Minibinder variants against the XerD-like Tyr recombinase domain

The target was the Tyr recombinase domain of the XerD-like tyrosine recombinase from Lactococcus lactis subsp. lactis.

Target sequence: VQKKSQTAQSYHPMIKEFPEFYGPLTCPGQFLALLILEFGLNFAEIQKLKWENFNWNFKYLTIEKAGIKRVLPIREKFAIRVKAINNADELFAKSRQFLYTELKKFTNYSSKEIREQYILHQVKAGKSIYELATLLGLTTITTLEKYYR

Starting minibinder sequence: MSYEELLEKVEKASSPKERLILLLEYAATEDPEDYIDEIFEQMEKLFKESGEDAEKYSELLARVFEEEGNPEGALKVIEEFKQ

Here is the predicted structure of the unmutated complex.
Amino acid sequence: VQKKSQTAQSYHPMIKEFPEFYGPLTCPGQFLALLILEFGLNFAEIQKLKWENFNWNFKYLTIEKAGIKRVLPIREKFAIRVKAINNADELFAKSRQFLYTELKKFTNYSSKEIREQYILHQVKAGKSIYELATLLGLTTITTLEKYYR
Amino acid sequence: MSYEELLEKVEKASSPKERLILLLEYAATEDPEDYIDEIFEQMEKLFKESGEDAEKYSELLARVFEEEGNPEGALKVIEEFKQ
Repeated sequence: VQKKSQTAQSYHPMIKEFPEFYGPLTCPGQFLALLILEFGLNFAEIQKLKWENFNWNFKYLTIEKAGIKRVLPIREKFAIRVKAINNADELFAKSRQFLYTELKKFTNYSSKEIREQYILHQVKAGKSIYELATLLGLTTITTLEKYYR
Repeated sequence: MSYEELLEKVEKASSPKERLILLLEYAATEDPEDYIDEIFEQMEKLFKESGEDAEKYSELLARVFEEEGNPEGALKVIEEFKQ
């Protein structure tokens, strides 16, 4: 863990693109990376997913966290890549240690780094801090404030 | 314990075992996902040092995660492990 050196005036990490995530699926870690990048999920949220939460006809994902439901759009570039998957429920039911290990087999980016990239892309797209908190299932905006200063 | 206090204690800790306990105590009362990557990084270090210790701590992690949403139960699991 490194000490933070940011000031209140500036926190501008570089936005990245991840073309290697969107290649033909080769392993569970790639699918996990896409879930995090496209929806801003953490492992605990992935563990609560069911394949039926994905509505492929209307392109939305429904997520429940602490009794609160939220609905996320499914982008076409995600849908195209994962459409060959019949049912991912077995992967979703794995332990966090398993999910961490599978992600690490695919990429050197941590789940936290990928989730930050989701956040950065939403900020760049013009989402307000409150819209983003809703998309992430957060009850407060405190952890997001640095992205809007 | 504040986020900054946790980071300081983790940085000062001398071993993966000590860091894991601190991170799990935080996860017991807060969101374990705040430090999930750090937890598993320390597990990897512990495995390289001792497979036997890594097995014990992996079991501890599983038990703490089973108590997610129940801070008192999770802390009890950790305290029993430390004895």

All structures and binding outcomes here are computed predictions, with no measurements behind them.

The first variant introduced F65V into the starting sequence, which served as the initial working design. In the model, it appeared to leave the binder far worse at binding. Binder Phe65, on helix 4, had rested against target Arg96, and with valine the complex could not be placed reliably. The short side chain probably could not supply the broad surface that a ring offers an arginine. Phe65 was kept.

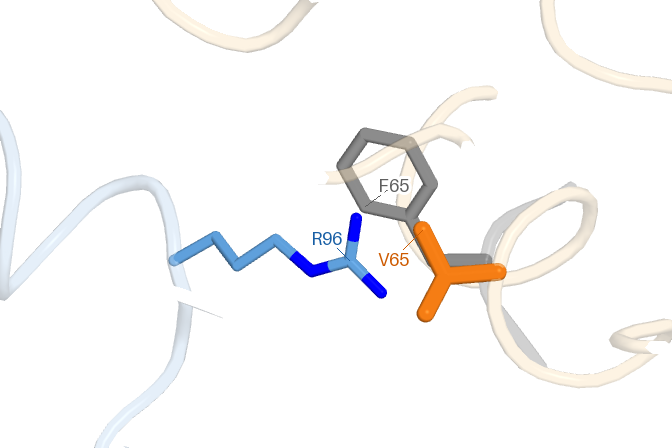
F65V beside target Arg96, with the variant laid onto the earlier pose and the old side chain in gray, the new one in orange and the target in blue. These views use one predicted model apiece and draw its polar contacts as dashes; a bond that most other predictions lack is treated as absent in the text.

When E33Y and E41S were introduced together, the predicted verdict was a large impairment of binding. The binder's loop residue Glu33 had lain against target Asn42, Phe43 and Ala44, hydrogen bonding to the backbone of the latter two and forming a salt bridge with target Arg96. Binder Glu41, on helix 3, had only grazed target Tyr100. No dependable pose emerged, and both substitutions were dropped. Loss of the Glu33 carboxylate seemed the likelier cause, though it was not tested alone.

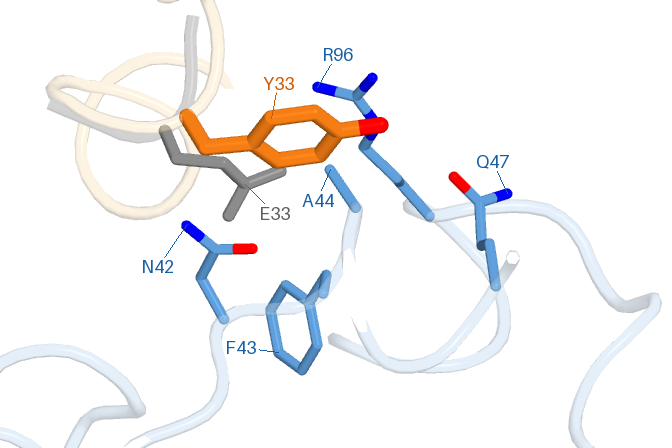
E33Y laid onto the earlier pose, with target Asn42, Phe43, Ala44, Gln47 and Arg96.

With F40V in place, the binder was expected to bind far worse. Its Phe40, on helix 3, had packed against Arg96, Gln97 and Tyr100 of a target helix, whereas the variant had no well-defined binding position. Valine was presumably unable to span that patch as the flat ring did, and it was rejected.

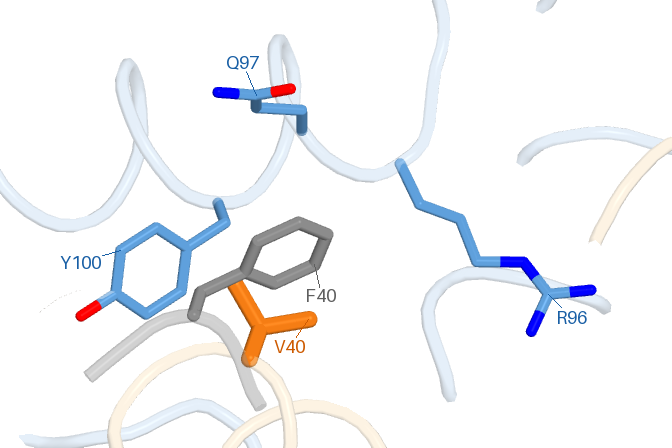
F40V superimposed on the earlier pose, with target Arg96, Gln97 and Tyr100.

The variant combining P32M and D37M was predicted to be strongly destabilizing for binding. Binder Pro32, in a loop, had brushed target Arg96. Binder Asp37, on helix 3, had packed against target Ser110 and hydrogen bonded to target Ser111 and the backbone of Lys112. Methionine is a poor substitute in such bonds, and removing a proline can loosen a loop, so either could have explained the variant's uncertain placement. Neither was kept.

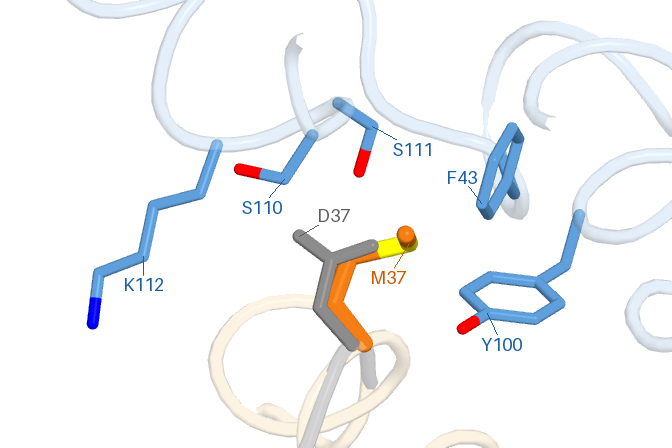
D37M laid onto the earlier pose, among target Phe43, Tyr100, Ser110, Ser111 and Lys112.

In the computed complex, the variant with D34V and E68F bound far less favorably than the working design. Both positions lay in binder loops, where Asp34 had made marginal contact with target Lys112 and Glu68 had formed a salt bridge with target Arg96. The variant gave no trustworthy pose and was set aside. Exchanging two acids for hydrophobic residues probably suited this basic surface poorly, but their effects could not be separated.

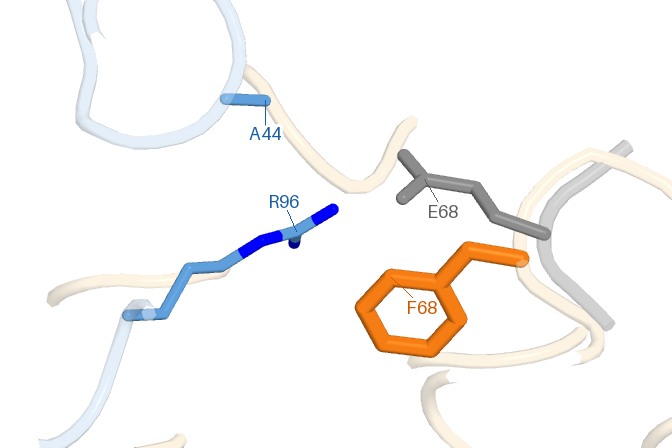
E68F overlaid on the earlier pose, near target Ala44 and Arg96.

F40M appeared in the model to make the binder far worse at binding. The packing of binder Phe40 against target Arg96, Gln97 and Tyr100 gave way to an uncertain arrangement. Methionine is hydrophobic and fairly large, but flexible, which suggested that the site needed the ring's shape as well as its nonpolar bulk. Phe40 stayed.

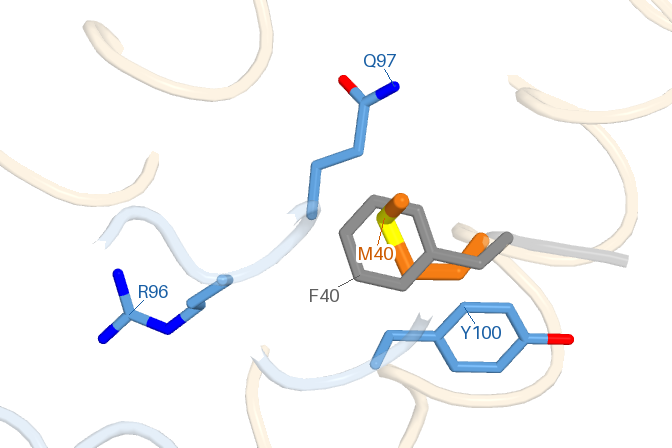
F40M with target Arg96, Gln97 and Tyr100.

For F40S together with F65Y, the prediction was severely impaired binding, and no reliable complex was obtained. Serine removed the binder ring that had covered target Arg96, Gln97 and Tyr100, while tyrosine added a hydroxyl to the other ring beside Arg96. Earlier results made F40S a plausible cause, leaving the effect of F65Y alone unknown. The working design was unchanged.

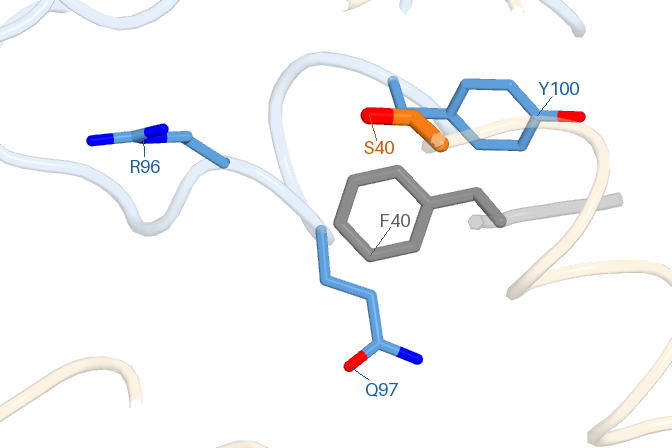
F40S placed on the earlier pose, with target Arg96, Gln97 and Tyr100.

With L61Q in place, the binder was predicted to bind better. Its Leu61, on helix 4, had made no consistent target contact, whereas Gln61 packed against target Gln97, perhaps because an amide was a more compatible neighbor for that polar side chain. Elsewhere, binder Asp31 gained a salt bridge with target Arg96, binder Phe65 reached target Gln97, and binder Glu68 hydrogen bonded to target Gln47. Binder Glu33 and Ile36 lost their packing against target Phe43, and binder Ser58 lost its hydrogen bond to target Gln97. This variant became the working design.

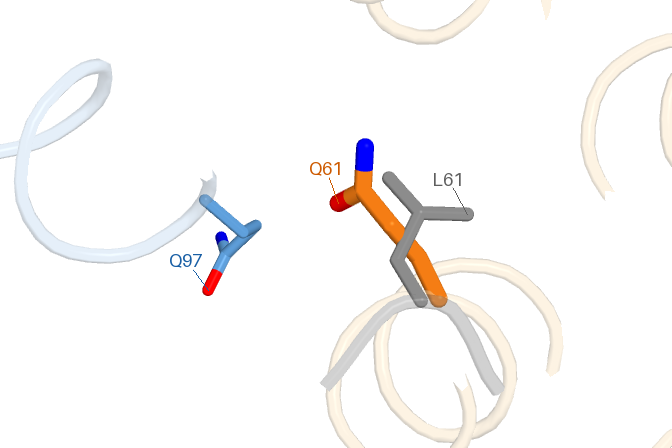
L61Q beside target Gln97, with the old binder laid onto the new pose.

The pairing of T29K and A62V was computed to be stabilizing for binding. Binder position 29, on helix 2, had no lasting target contact before or after, and position 62, on helix 4, only skimmed target Gln97 in either form. New hydrogen bonds ran from the backbone of binder Pro32 to target Arg96 and from binder Glu33 to target Asn42. The loop may have settled differently, but the substituted residues' own contacts did not explain the gain. Both substitutions were carried forward.

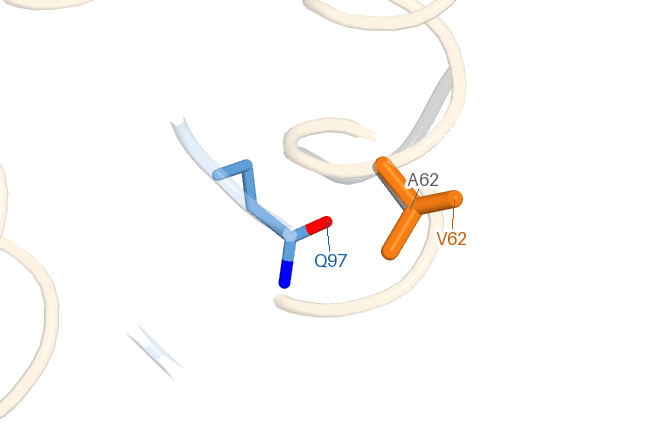
A62V next to target Gln97.

As modelled, the variant with D34W and V62Q bound much less favorably than the working design. Binder Asp34 had been in slight contact with target Lys112, as had binder Val62 with target Gln97, and the variant found no convincing pose. Larger side chains may have crowded the interface, or the lost charge may have mattered. The pair was discarded without either being isolated.

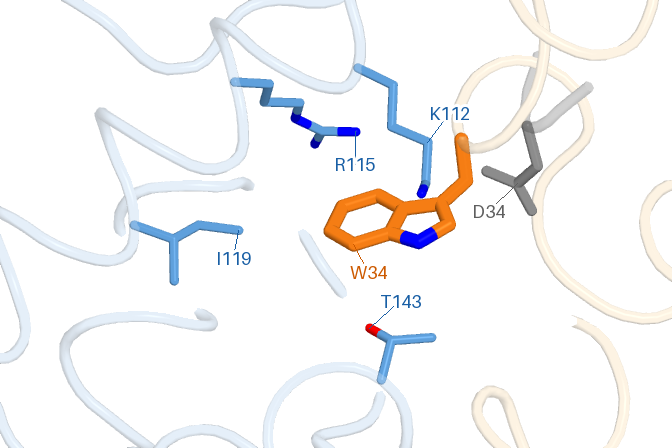
D34W with target Lys112, Arg115, Ile119 and Thr143.

In the model, L20F left the binder far worse at binding. Neither side chain at this helix 2 position made steady contact with the target. Binder Gln61 gained a hydrogen bond to target Gln97, and binder Asp37 lost its packing against target Ser110, which hardly accounted for so large a drop. The ring may have disturbed the binder's own packing. Leu20 was retained.

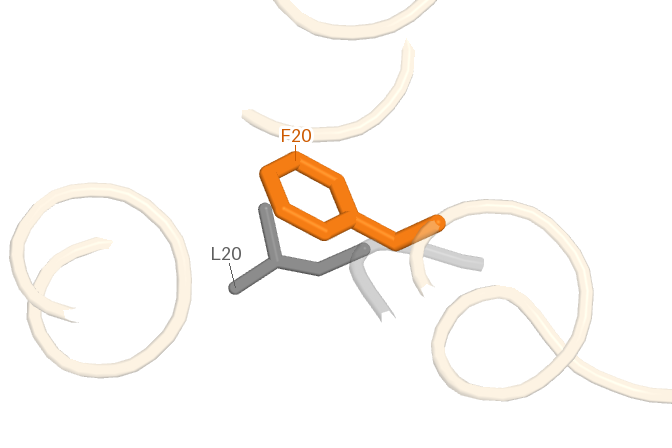
L20F, with no target residue near enough to be drawn.

When F40W was introduced, the computed result was a large impairment of binding. Binder Phe40 had fitted against target Arg96, Gln97 and Tyr100, but the tryptophan variant could not be positioned with confidence. Aromatic character alone seemed insufficient, with the double ring possibly too large for the site. The substitution was dropped.

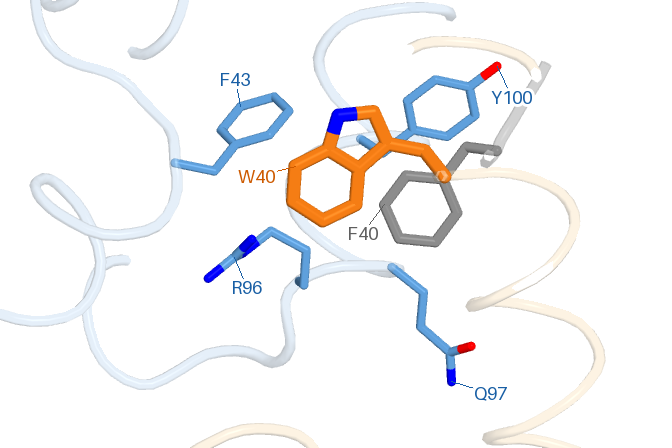
F40W among target Phe43, Arg96, Gln97 and Tyr100.

Carrying D31A and D37A, the binder was expected to bind far worse. In its loop, Ala31 lost the salt bridge that Asp31 had made with target Arg96. Binder Asp37 had packed against target Ser110 and Ser111, hydrogen bonding to the Ser111 side chain and the backbone of Ser111 and Lys112, while Ala37 merely grazed target Tyr100 and Ser111. Binder Pro32 also lost its backbone bond to target Arg96. Binder Glu33 traded its hydrogen bond to target Asn42 for packing, and gained a bond to the target's Ala44 backbone and a salt bridge with Arg96. Loss of the Asp37 network was probably the main cost, although the pair did not isolate it. Both aspartates were kept.

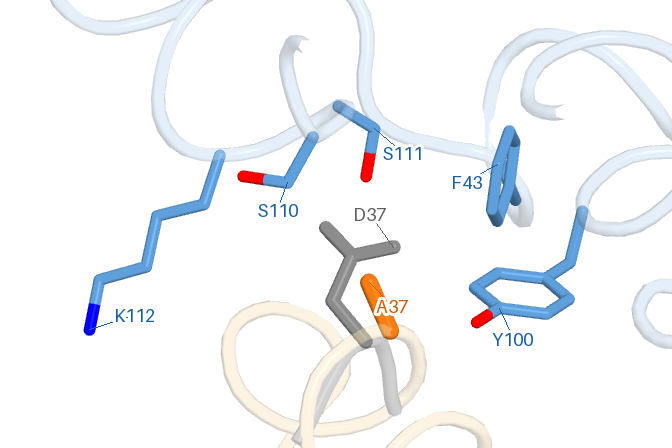
D37A with target Phe43, Tyr100, Ser110, Ser111 and Lys112.

E68V was predicted to be strongly destabilizing for binding. In the working design, binder Glu68 had hydrogen bonded to target Gln47, packed against target Ser95 and Arg96, and held Arg96 through both a salt bridge and a bond to its backbone. A valine side chain can make none of those polar interactions, which probably explained the lack of a settled pose. It was not adopted.

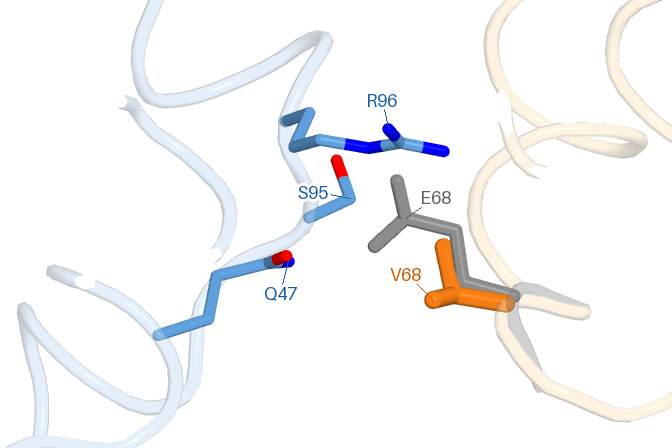
E68V laid onto the earlier pose, with target Gln47, Ser95 and Arg96.

In the computed complex, the variant with E38D and E68D bound more favorably than the working design. Binder Asp68 kept all the contacts of Glu68, while Asp38, on helix 3, reduced a salt bridge with target Lys112 to a glancing contact. The backbone of binder Ala27 gained a hydrogen bond to target Arg96, and binder Gln61 gained one to target Gln97. The links from binder Asp31 and Pro32 to target Arg96 were lost, as was the hydrogen bond from binder Glu33 to target Asn42. A shorter acid at position 68 may have held the same partners with less flexibility, but neither substitution could be credited alone. Both entered the working design.

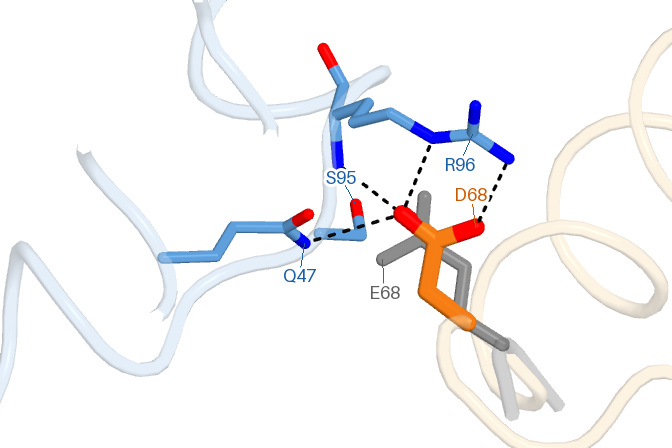
E68D with target Gln47, Ser95 and Arg96.

Y35E with F40I appeared in the model to leave the binder far worse at binding. The binder's loop position 35 had no consistent target contact in either form, and its Ile40 still met target Arg96 and Tyr100 but no longer Gln97. Target Arg96 regained its links to binder Asp31 and Pro32, losing the bond to Ala27 and the packing with Asp68. Binder Asp37 shifted its packing from target Ser110 to Phe43. Incomplete coverage by isoleucine fitted the other results at position 40, though Y35E may have contributed. Neither was carried forward.

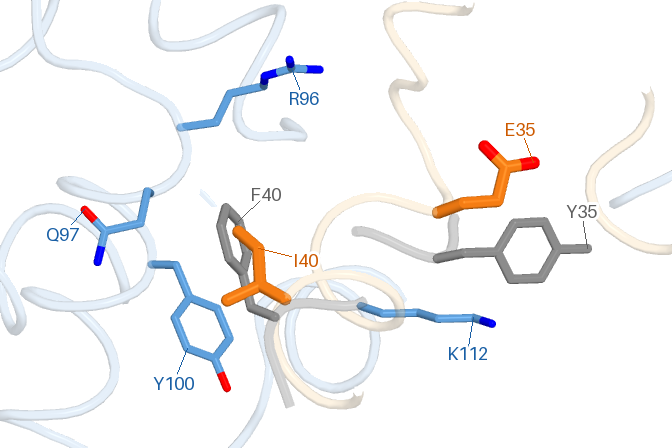
F40I and Y35E with target Arg96, Gln97, Tyr100 and Lys112.

The best design overall carried T29K, E38D, L61Q, A62V and E68D. It was predicted to bind far better than the starting sequence, and its interface was modelled with confidence.

Final sequence: MSYEELLEKVEKASSPKERLILLLEYAAKEDPEDYIDDIFEQMEKLFKESGEDAEKYSELQVRVFEEDGNPEGALKVIEEFKQ

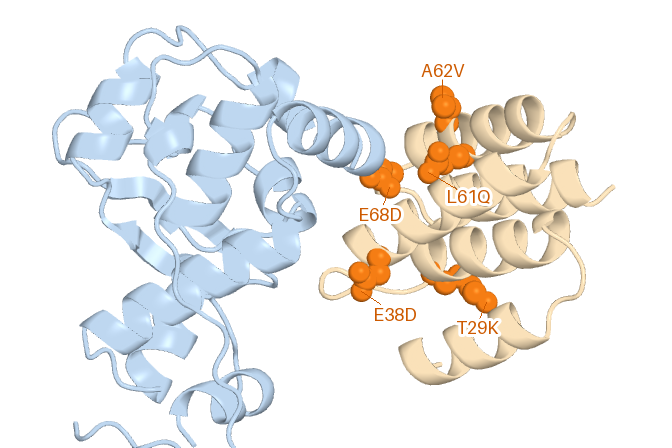
The whole final complex, with the target in pale blue, the binder in pale orange and the side chains that differ from the start as orange spheres.

The predictions favored a binder with phenylalanine at position 40, spanning target Arg96, Gln97 and Tyr100, and another at position 65 beside the same target helix. They also favored two acidic anchors: binder Asp37 against target Ser110, Ser111 and Lys112, and an acid at position 68, aspartate in the best design, engaging target Gln47, Ser95 and Arg96. Glutamine was preferred to leucine at binder position 61, facing target Gln97. The rest of the final interface came from binder Glu33 against target Asn42, binder Ile36 against target Phe43, binder Glu44 bonded to target Tyr100, and the binder's Ala27 backbone bonded to target Arg96.

The predictions disfavored smaller, more flexible or bulkier replacements for binder Phe40, valine at position 65 or 68, and phenylalanine at position 20, even though that position lay away from the target. Variants that removed the acid at binder position 31, 33, 34 or 37 also fared poorly, though always alongside a second substitution.